The target is a helix-turn-helix transcriptional regulator from an unclassified Paenibacillus, possibly just one domain of it.

Target sequence: MMGISEQVRPIIDSKGLNPSELAHLIGCSPQYMHNLLNGSRRWNETTLNKICDALDLEFRVLPKIKERN

Starting nanobody, numbered sequentially along the chain: QVQLVESGGGLVQPGGSLRLSCAASGSISRFSLAGWYRQAPGKQRELVAHILNPRYRNYADSVKGRFTISRDNAKNTVYLQMNSLKPEDTAVYYCNERRTPSGSGVSFDGAVVDSWGQGTQVTVSS

Predicted starting complex, target first:
């Protein structure tokens, strides 16, 4: 499974946003957003919740699924 | 494909108010990001306000507390309420909308559509 940044970046692009615009909309600096998205800064729960709320996304932790024939 | 038509501009005295409207044509009702920009003579175009949804709005520092962006999805219309207008607010105001095609969260052959209106003049002068 890809990390948070790798999953969120394509979704931001697909909604027609750039990172600076999203940063301003959720109330953080563009530099902070860029650092989250490039992996140089860890995500915190508050910022992740804002991103998901803004992009109409849901963050989930799911059990692994065993596949059988 | 999407046409944006601004209205509501005009001449107003300092301290006055105007409400700009941006009506979108087309059957696609999904908005990803809508906004207002302005350009005064001899200056670069600048962001005035963005709206993603009612909880996520952004304003240029120069207009915070005086301007309010909103949208009415039933009318496919974005508004800019401008109060306490100043001569510095004189500009052509443009609406902008970026949306993705329906049916996915990822851009394909229906890449993000970036649409602009033709602009509406706002003049604040005594």
């Amino acid at each position: 499974m890809m990390g948070i940044s790798e999953q969120v970046r394509p979704i931001i692009d697909s909604k027609g946003l750039n990172p600076s615009e999203l940063a301003h909309l959720i109330g953080c600096s563009p530099q902070y957003m860029h650092n989250l998205l490039n992996g140089s800064r860890r995500w915190n729960e508050t910022t992740l919740n804002k991103i998901c709320d803004a992009l109409d996304l849901e963050f989930r932790v799911l059990p692994k699924i065993k596949e059988r024939n | 494909q999407v046409q944006l038509v601004e209205s509501g501009g005009g001449l107003v005295q300092p301290g006055g108010s105007l409400r700009l409207s941006c009506a979108a044509s087309g059957s696609i009702s999904r908005f990803s990001l809508a906004g207002w920009y302005r350009q005064a003579p001899g200056k670069q175009r600048e962001l005035v306000a963005h709206i993603l949804n009612p909880r996520y709005r952004n304003y240029a520092d120069s207009v915070k507390g005086r301007f309010t962006i909103s949208r009415d999805n039933a009318k496919n219309t974005v508004y800019l309420q401008m109060n306490s207008l100043k001569p510095e607010d004189t500009a052509v105001y443009y609406c902008n909308e970026r949306r993705t095609p329906s049916g996915s969260g990822v851009s394909f052959d229906g890449a993000v559509v970036d649409s602009w209106g033709q602009g509406t003049q706002v003049t604040v002068s005594s």

Every structure and binding effect here was computed rather than measured, so treat each as a prediction.

We begin with two changes to the nanobody, N58→D in CDR2 and T100→R in CDR3. This design was predicted to associate far less readily than the starting sequence. N58 had rested against the target's H24 and L25, while T100 only grazed its S14 and K15. Afterward, the model could not place the nanobody reliably. A carboxylate beside a leucine could be costly, as could an arginine beside a lysine, but we cannot separate the two.

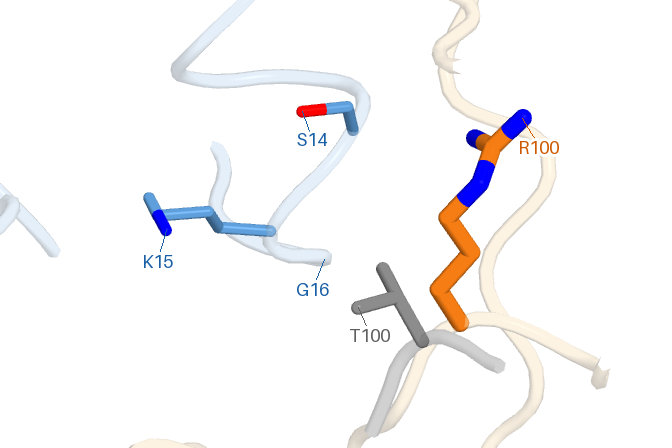
T100→R laid onto the earlier pose near target S14, K15 and G16, with the old side chain gray, the new one orange and the target blue. Only one of the repeated predictions is pictured each time, with dashes for its possible hydrogen bonds; the description keeps to bonds found in a majority of the models.

The next design, Y56→L in CDR2, probably bound far less strongly in the model. The tyrosine had covered the target's L25, I26, D53 and A54 and hydrogen-bonded to D53. With leucine, no dependable pose emerged, suggesting that hydrophobicity alone was not enough here.

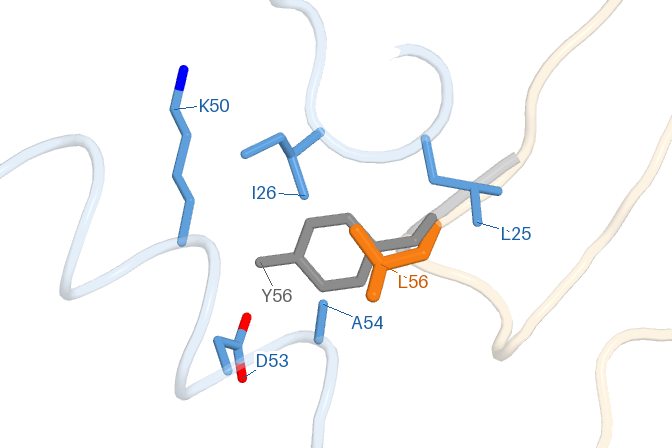
Y56→L laid onto the earlier pose, with target L25, I26, K50, D53 and A54.

Then came N58→Y alone. Of the two, the starting sequence and this variant, the better predicted binder was the variant. Asparagine had touched the target's H24 and L25. Tyrosine leaned on H24 only, while the nanobody's L33 gained contact with L25. An aromatic ring may make a better partner for the histidine. This design became the parent sequence.

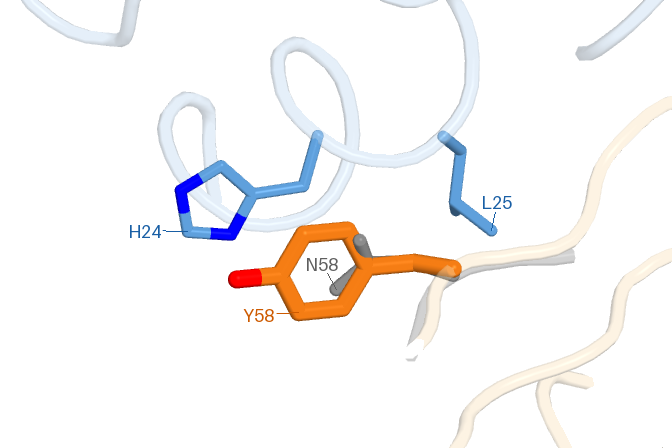
N58→Y beside target H24 and L25.

On that background, Y56→W was predicted to associate far less readily than the parent sequence. The tyrosine's seat on the target's L25, I26, D53 and A54 gave way to an uncertain placement of the whole nanobody. Perhaps the larger indole was hard to accommodate.

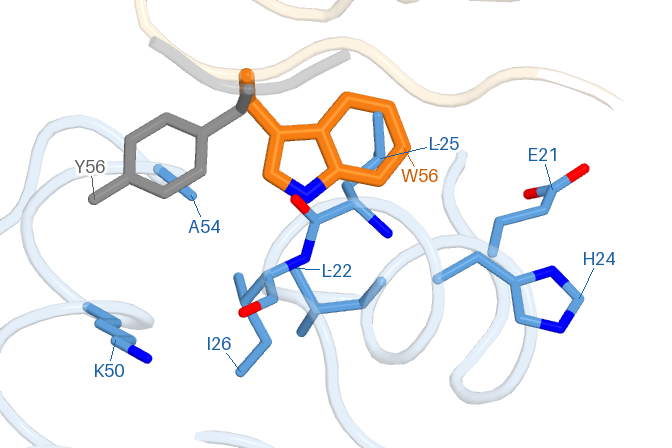
Y56→W laid onto the earlier pose, with target E21, L22, H24, L25, I26, K50 and A54.

Over in CDR3, D109→G was expected to bind less strongly. Neither residue touched the target consistently, so the contacts do not explain this. Glycine may have loosened the loop.

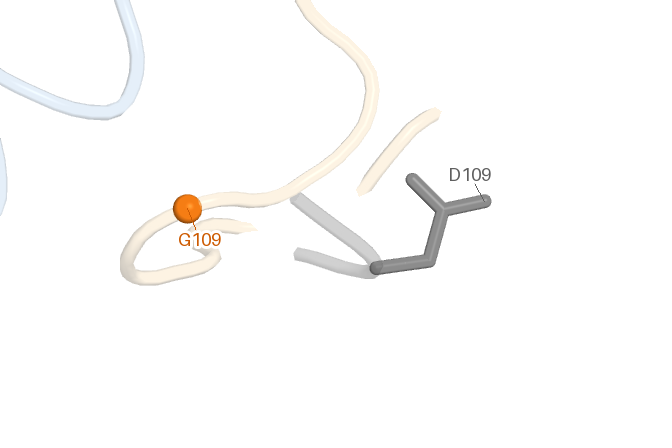
D109→G, with the old binder laid onto the new pose and no target residue near enough to draw.

Now consider Y56→F. Between it and the parent sequence, the prediction favored neither. Phenylalanine gave up the hydrogen bond to the target's D53, but kept the packing on L25, I26, D53 and A54 and also reached K50. The ring therefore seemed to matter more than its hydroxyl. The parent sequence kept its tyrosine.

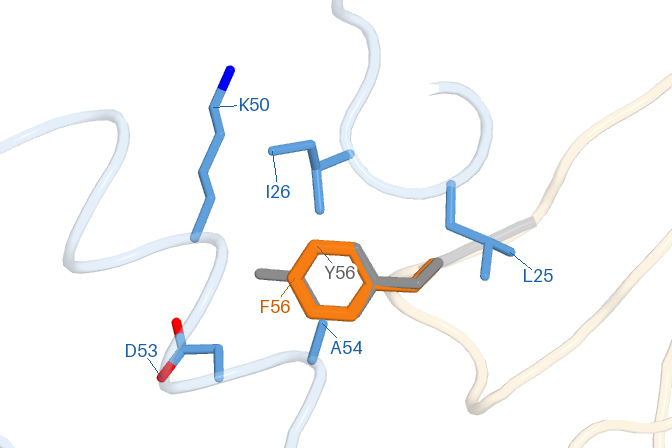
Y56→F among target L25, I26, K50, D53 and A54.

The next design paired F31→P in CDR1 with T100→Q in CDR3, and was predicted to associate more readily than the parent sequence. F31 had lain against the target's K15, L17 and L55, whereas proline made no lasting contact. Q100 reached S14 as well as K15, which threonine had already touched. Nearby, the nanobody's S32 settled against K15 and hydrogen-bonded to its backbone, and its V112 met S14. The loops may have found a better fit around this end of the target's helix, though neither change can take the credit alone. Both were carried forward.

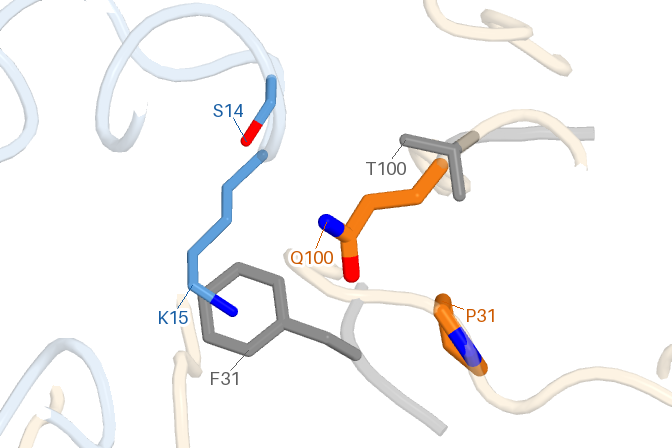
F31→P and T100→Q near target S14 and K15, with the old binder laid onto the new pose.

Y56→W returned on this new parent sequence, and in the model it probably bound less strongly. This time there was a pose to inspect. Tryptophan kept the tyrosine's packing partners and a hydrogen bond to the target's D53, and added K50. Elsewhere, though, the nanobody's R98 lost its packing on G16, and its V112 left S14. The extra bulk may have shifted the fit, although those losses need not be the cause.

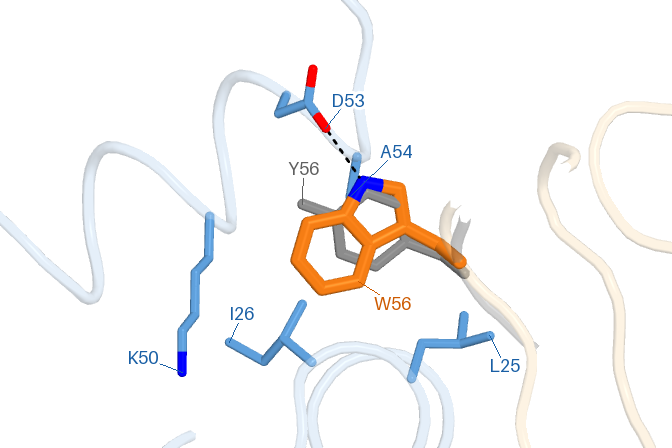
Y56→W among target L25, I26, K50, D53 and A54.

Back in CDR1, we have S32→L. Compared with the parent sequence, the variant was the better predicted binder. Leucine gave up serine's hydrogen bond to the backbone of the target's K15 but still packed on that residue, plausibly suiting the lysine's hydrocarbon stem. The nanobody's Y56 also gained a hydrogen bond to the backbone of target K50. The gain came even though its R30 approached the like-charged K15, and R98 and V112 lost the same packing as in the previous design. So those contacts alone were a poor guide. L32 joined the parent sequence.

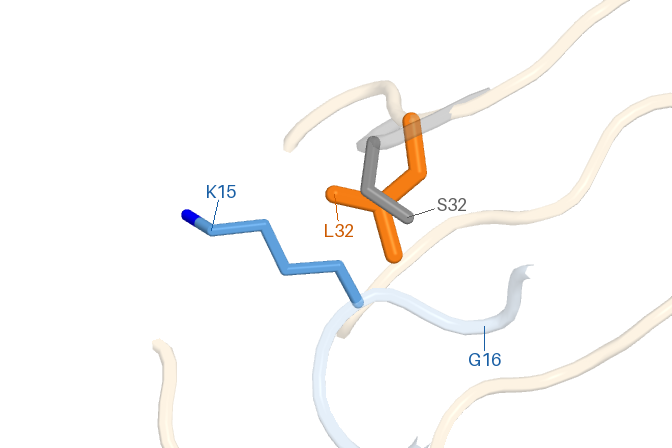
S32→L beside target K15 and G16.

Y56→I together with Y58→W was predicted to associate far less readily than the parent sequence. Y56 had supplied broad packing and hydrogen bonds to the target's K50 and D53, and Y58 had leaned on H24. With both replaced, no convincing pose remained. Losing the ring at 56 would fit the earlier leucine result, but W58 may also have contributed.

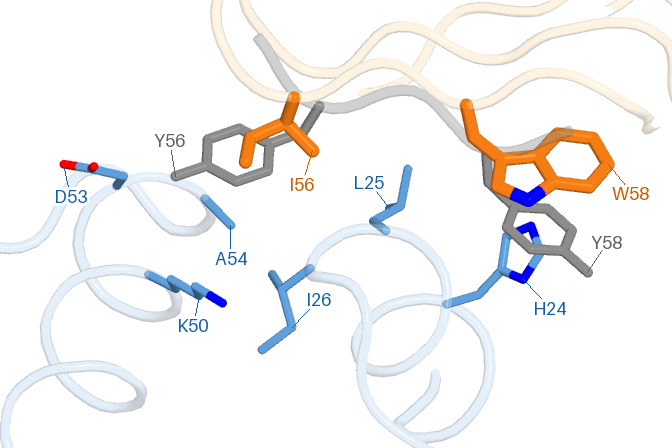
Y56→I and Y58→W with target H24, L25, I26, K50, D53 and A54.

Also in CDR2, N53→W was expected to bind far less strongly. The asparagine had only brushed the target's A54, yet with tryptophan the model found no settled arrangement. Light contact did not mean this position was free to vary.

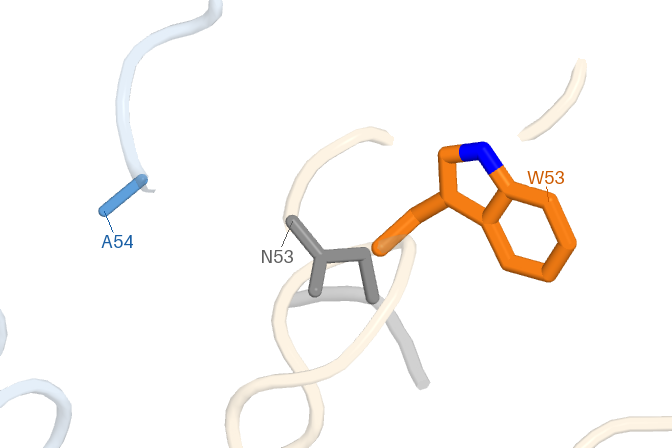
N53→W near target A54.

Next was R98→M in CDR3. Of the two, the parent sequence was by far the better predicted binder. Arginine had formed a salt bridge with the target's E21 and a hydrogen bond to the backbone of G16. Methionine's uncharged side chain can supply neither, which plausibly explains why the pose became uncertain.

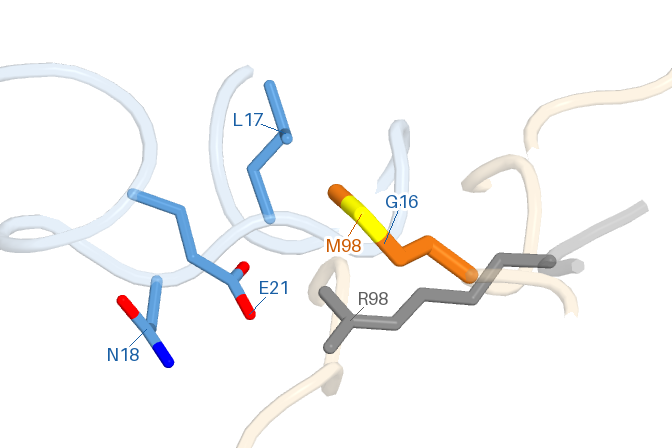
R98→M laid onto the earlier pose, with target G16, L17, N18 and E21.

Combining R57→V in CDR2 with V112→S in CDR3 gave a design predicted to associate far less readily than the parent sequence. Position 57 just skimmed the target's L25 with either side chain. V112, however, had packed on target G16, whereas serine only grazed S14 and G16. Losing a nonpolar cover over the exposed glycine is one possible reason, but the changes were not tested separately.

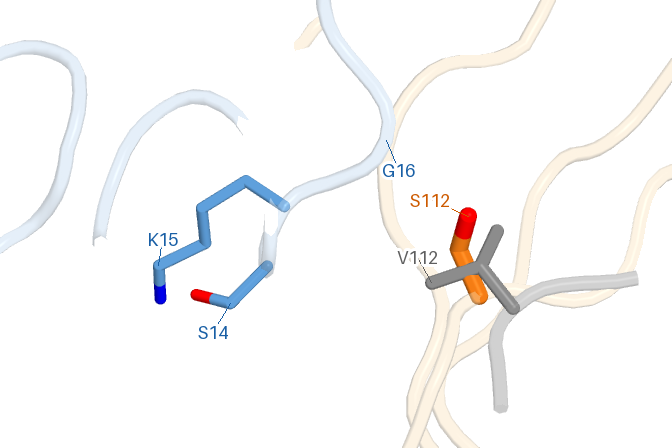
V112→S near target S14, K15 and G16.

The design with Y56→V and R98→K probably bound far less strongly in the model. Lysine preserved the salt bridge to the target's E21 and the hydrogen bond to G16, and packed on G16 too. Valine retained only L25 and A54, losing I26, D53 and both of the tyrosine's hydrogen bonds. The nanobody's R55 gained a hydrogen bond to the backbone of target D53 and a salt bridge to target D56, without rescuing the result. The contacts point toward valine, though they cannot clear lysine.

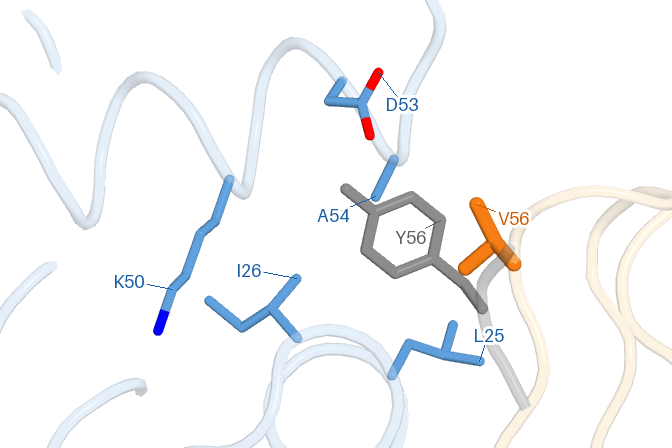
Y56→V among target L25, I26, K50, D53 and A54.

Then two CDR2 positions became histidine, R55→H and Y58→H. Neither this variant nor the parent sequence was clearly the better predicted binder. H55 lost arginine's salt bridge to the target's D53 and made no steady contact, while H58 touched L25 as well as H24. Either the bridge mattered little or the two changes offset each other. The parent sequence stayed as it was.

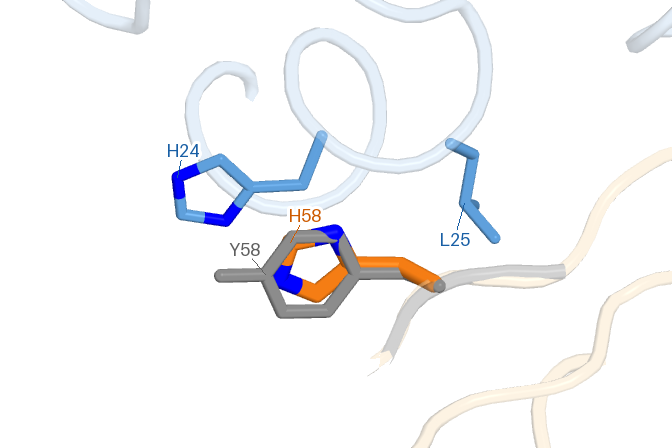
Y58→H beside target H24 and L25.

N53→P was predicted to associate far less readily than the parent sequence. Again, replacing an asparagine that scarcely touched the target's A54 left no reliable pose. Since both tryptophan and proline did this, the nanobody's N53 may help shape CDR2, although the contacts cannot show that.

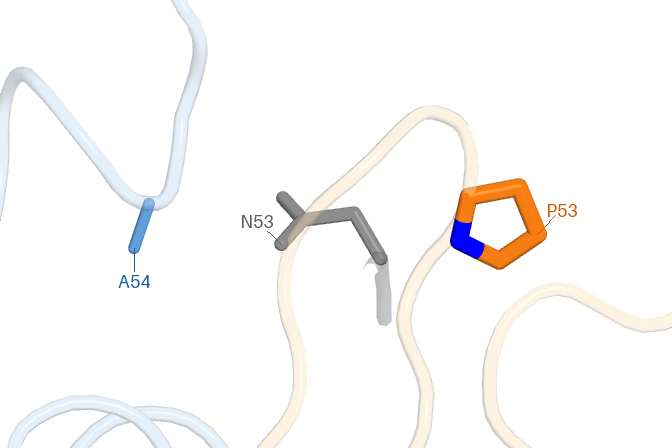
N53→P near target A54.

The best design overall thus carried F31→P, S32→L, N58→Y and T100→Q. It was predicted to bind far better than the start, with moderate confidence in its modeled interface.

Final sequence: QVQLVESGGGLVQPGGSLRLSCAASGSISRPLLAGWYRQAPGKQRELVAHILNPRYRYYADSVKGRFTISRDNAKNTVYLQMNSLKPEDTAVYYCNERRQPSGSGVSFDGAVVDSWGQGTQVTVSS

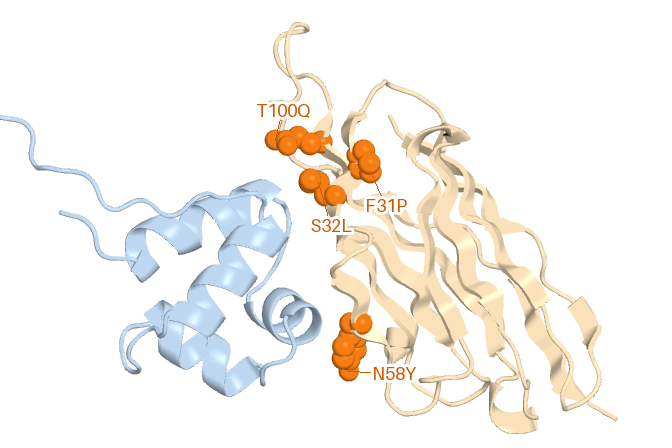
The final complex, with the target pale blue, the nanobody pale orange and side chains that differ from the start as orange spheres.

So what does this target want from a binder? The predictions favor a tyrosine or phenylalanine at nanobody position 56, lying across the target's L25, I26, D53 and A54. Beside it, the nanobody's L33 and L52 covered the nonpolar surface around target L17 and L25, and its H50 met E21, though none of these three was varied. At 98, the predictions favor arginine, bridging to target E21 and bonding to the G16 backbone. They also favor leucine at 32 against target K15, and tyrosine over asparagine at 58 against H24. P31 and Q100 were supported only as a pair, and the case for a nonpolar 112 over target G16 likewise rests on a double change.

The same predictions argue against aliphatic side chains or tryptophan at nanobody position 56, and against removing the positive charge at 98. They also urge caution with the nanobody's N53 and D109, where the replacements tried weakened predicted binding despite little or no contact with the target.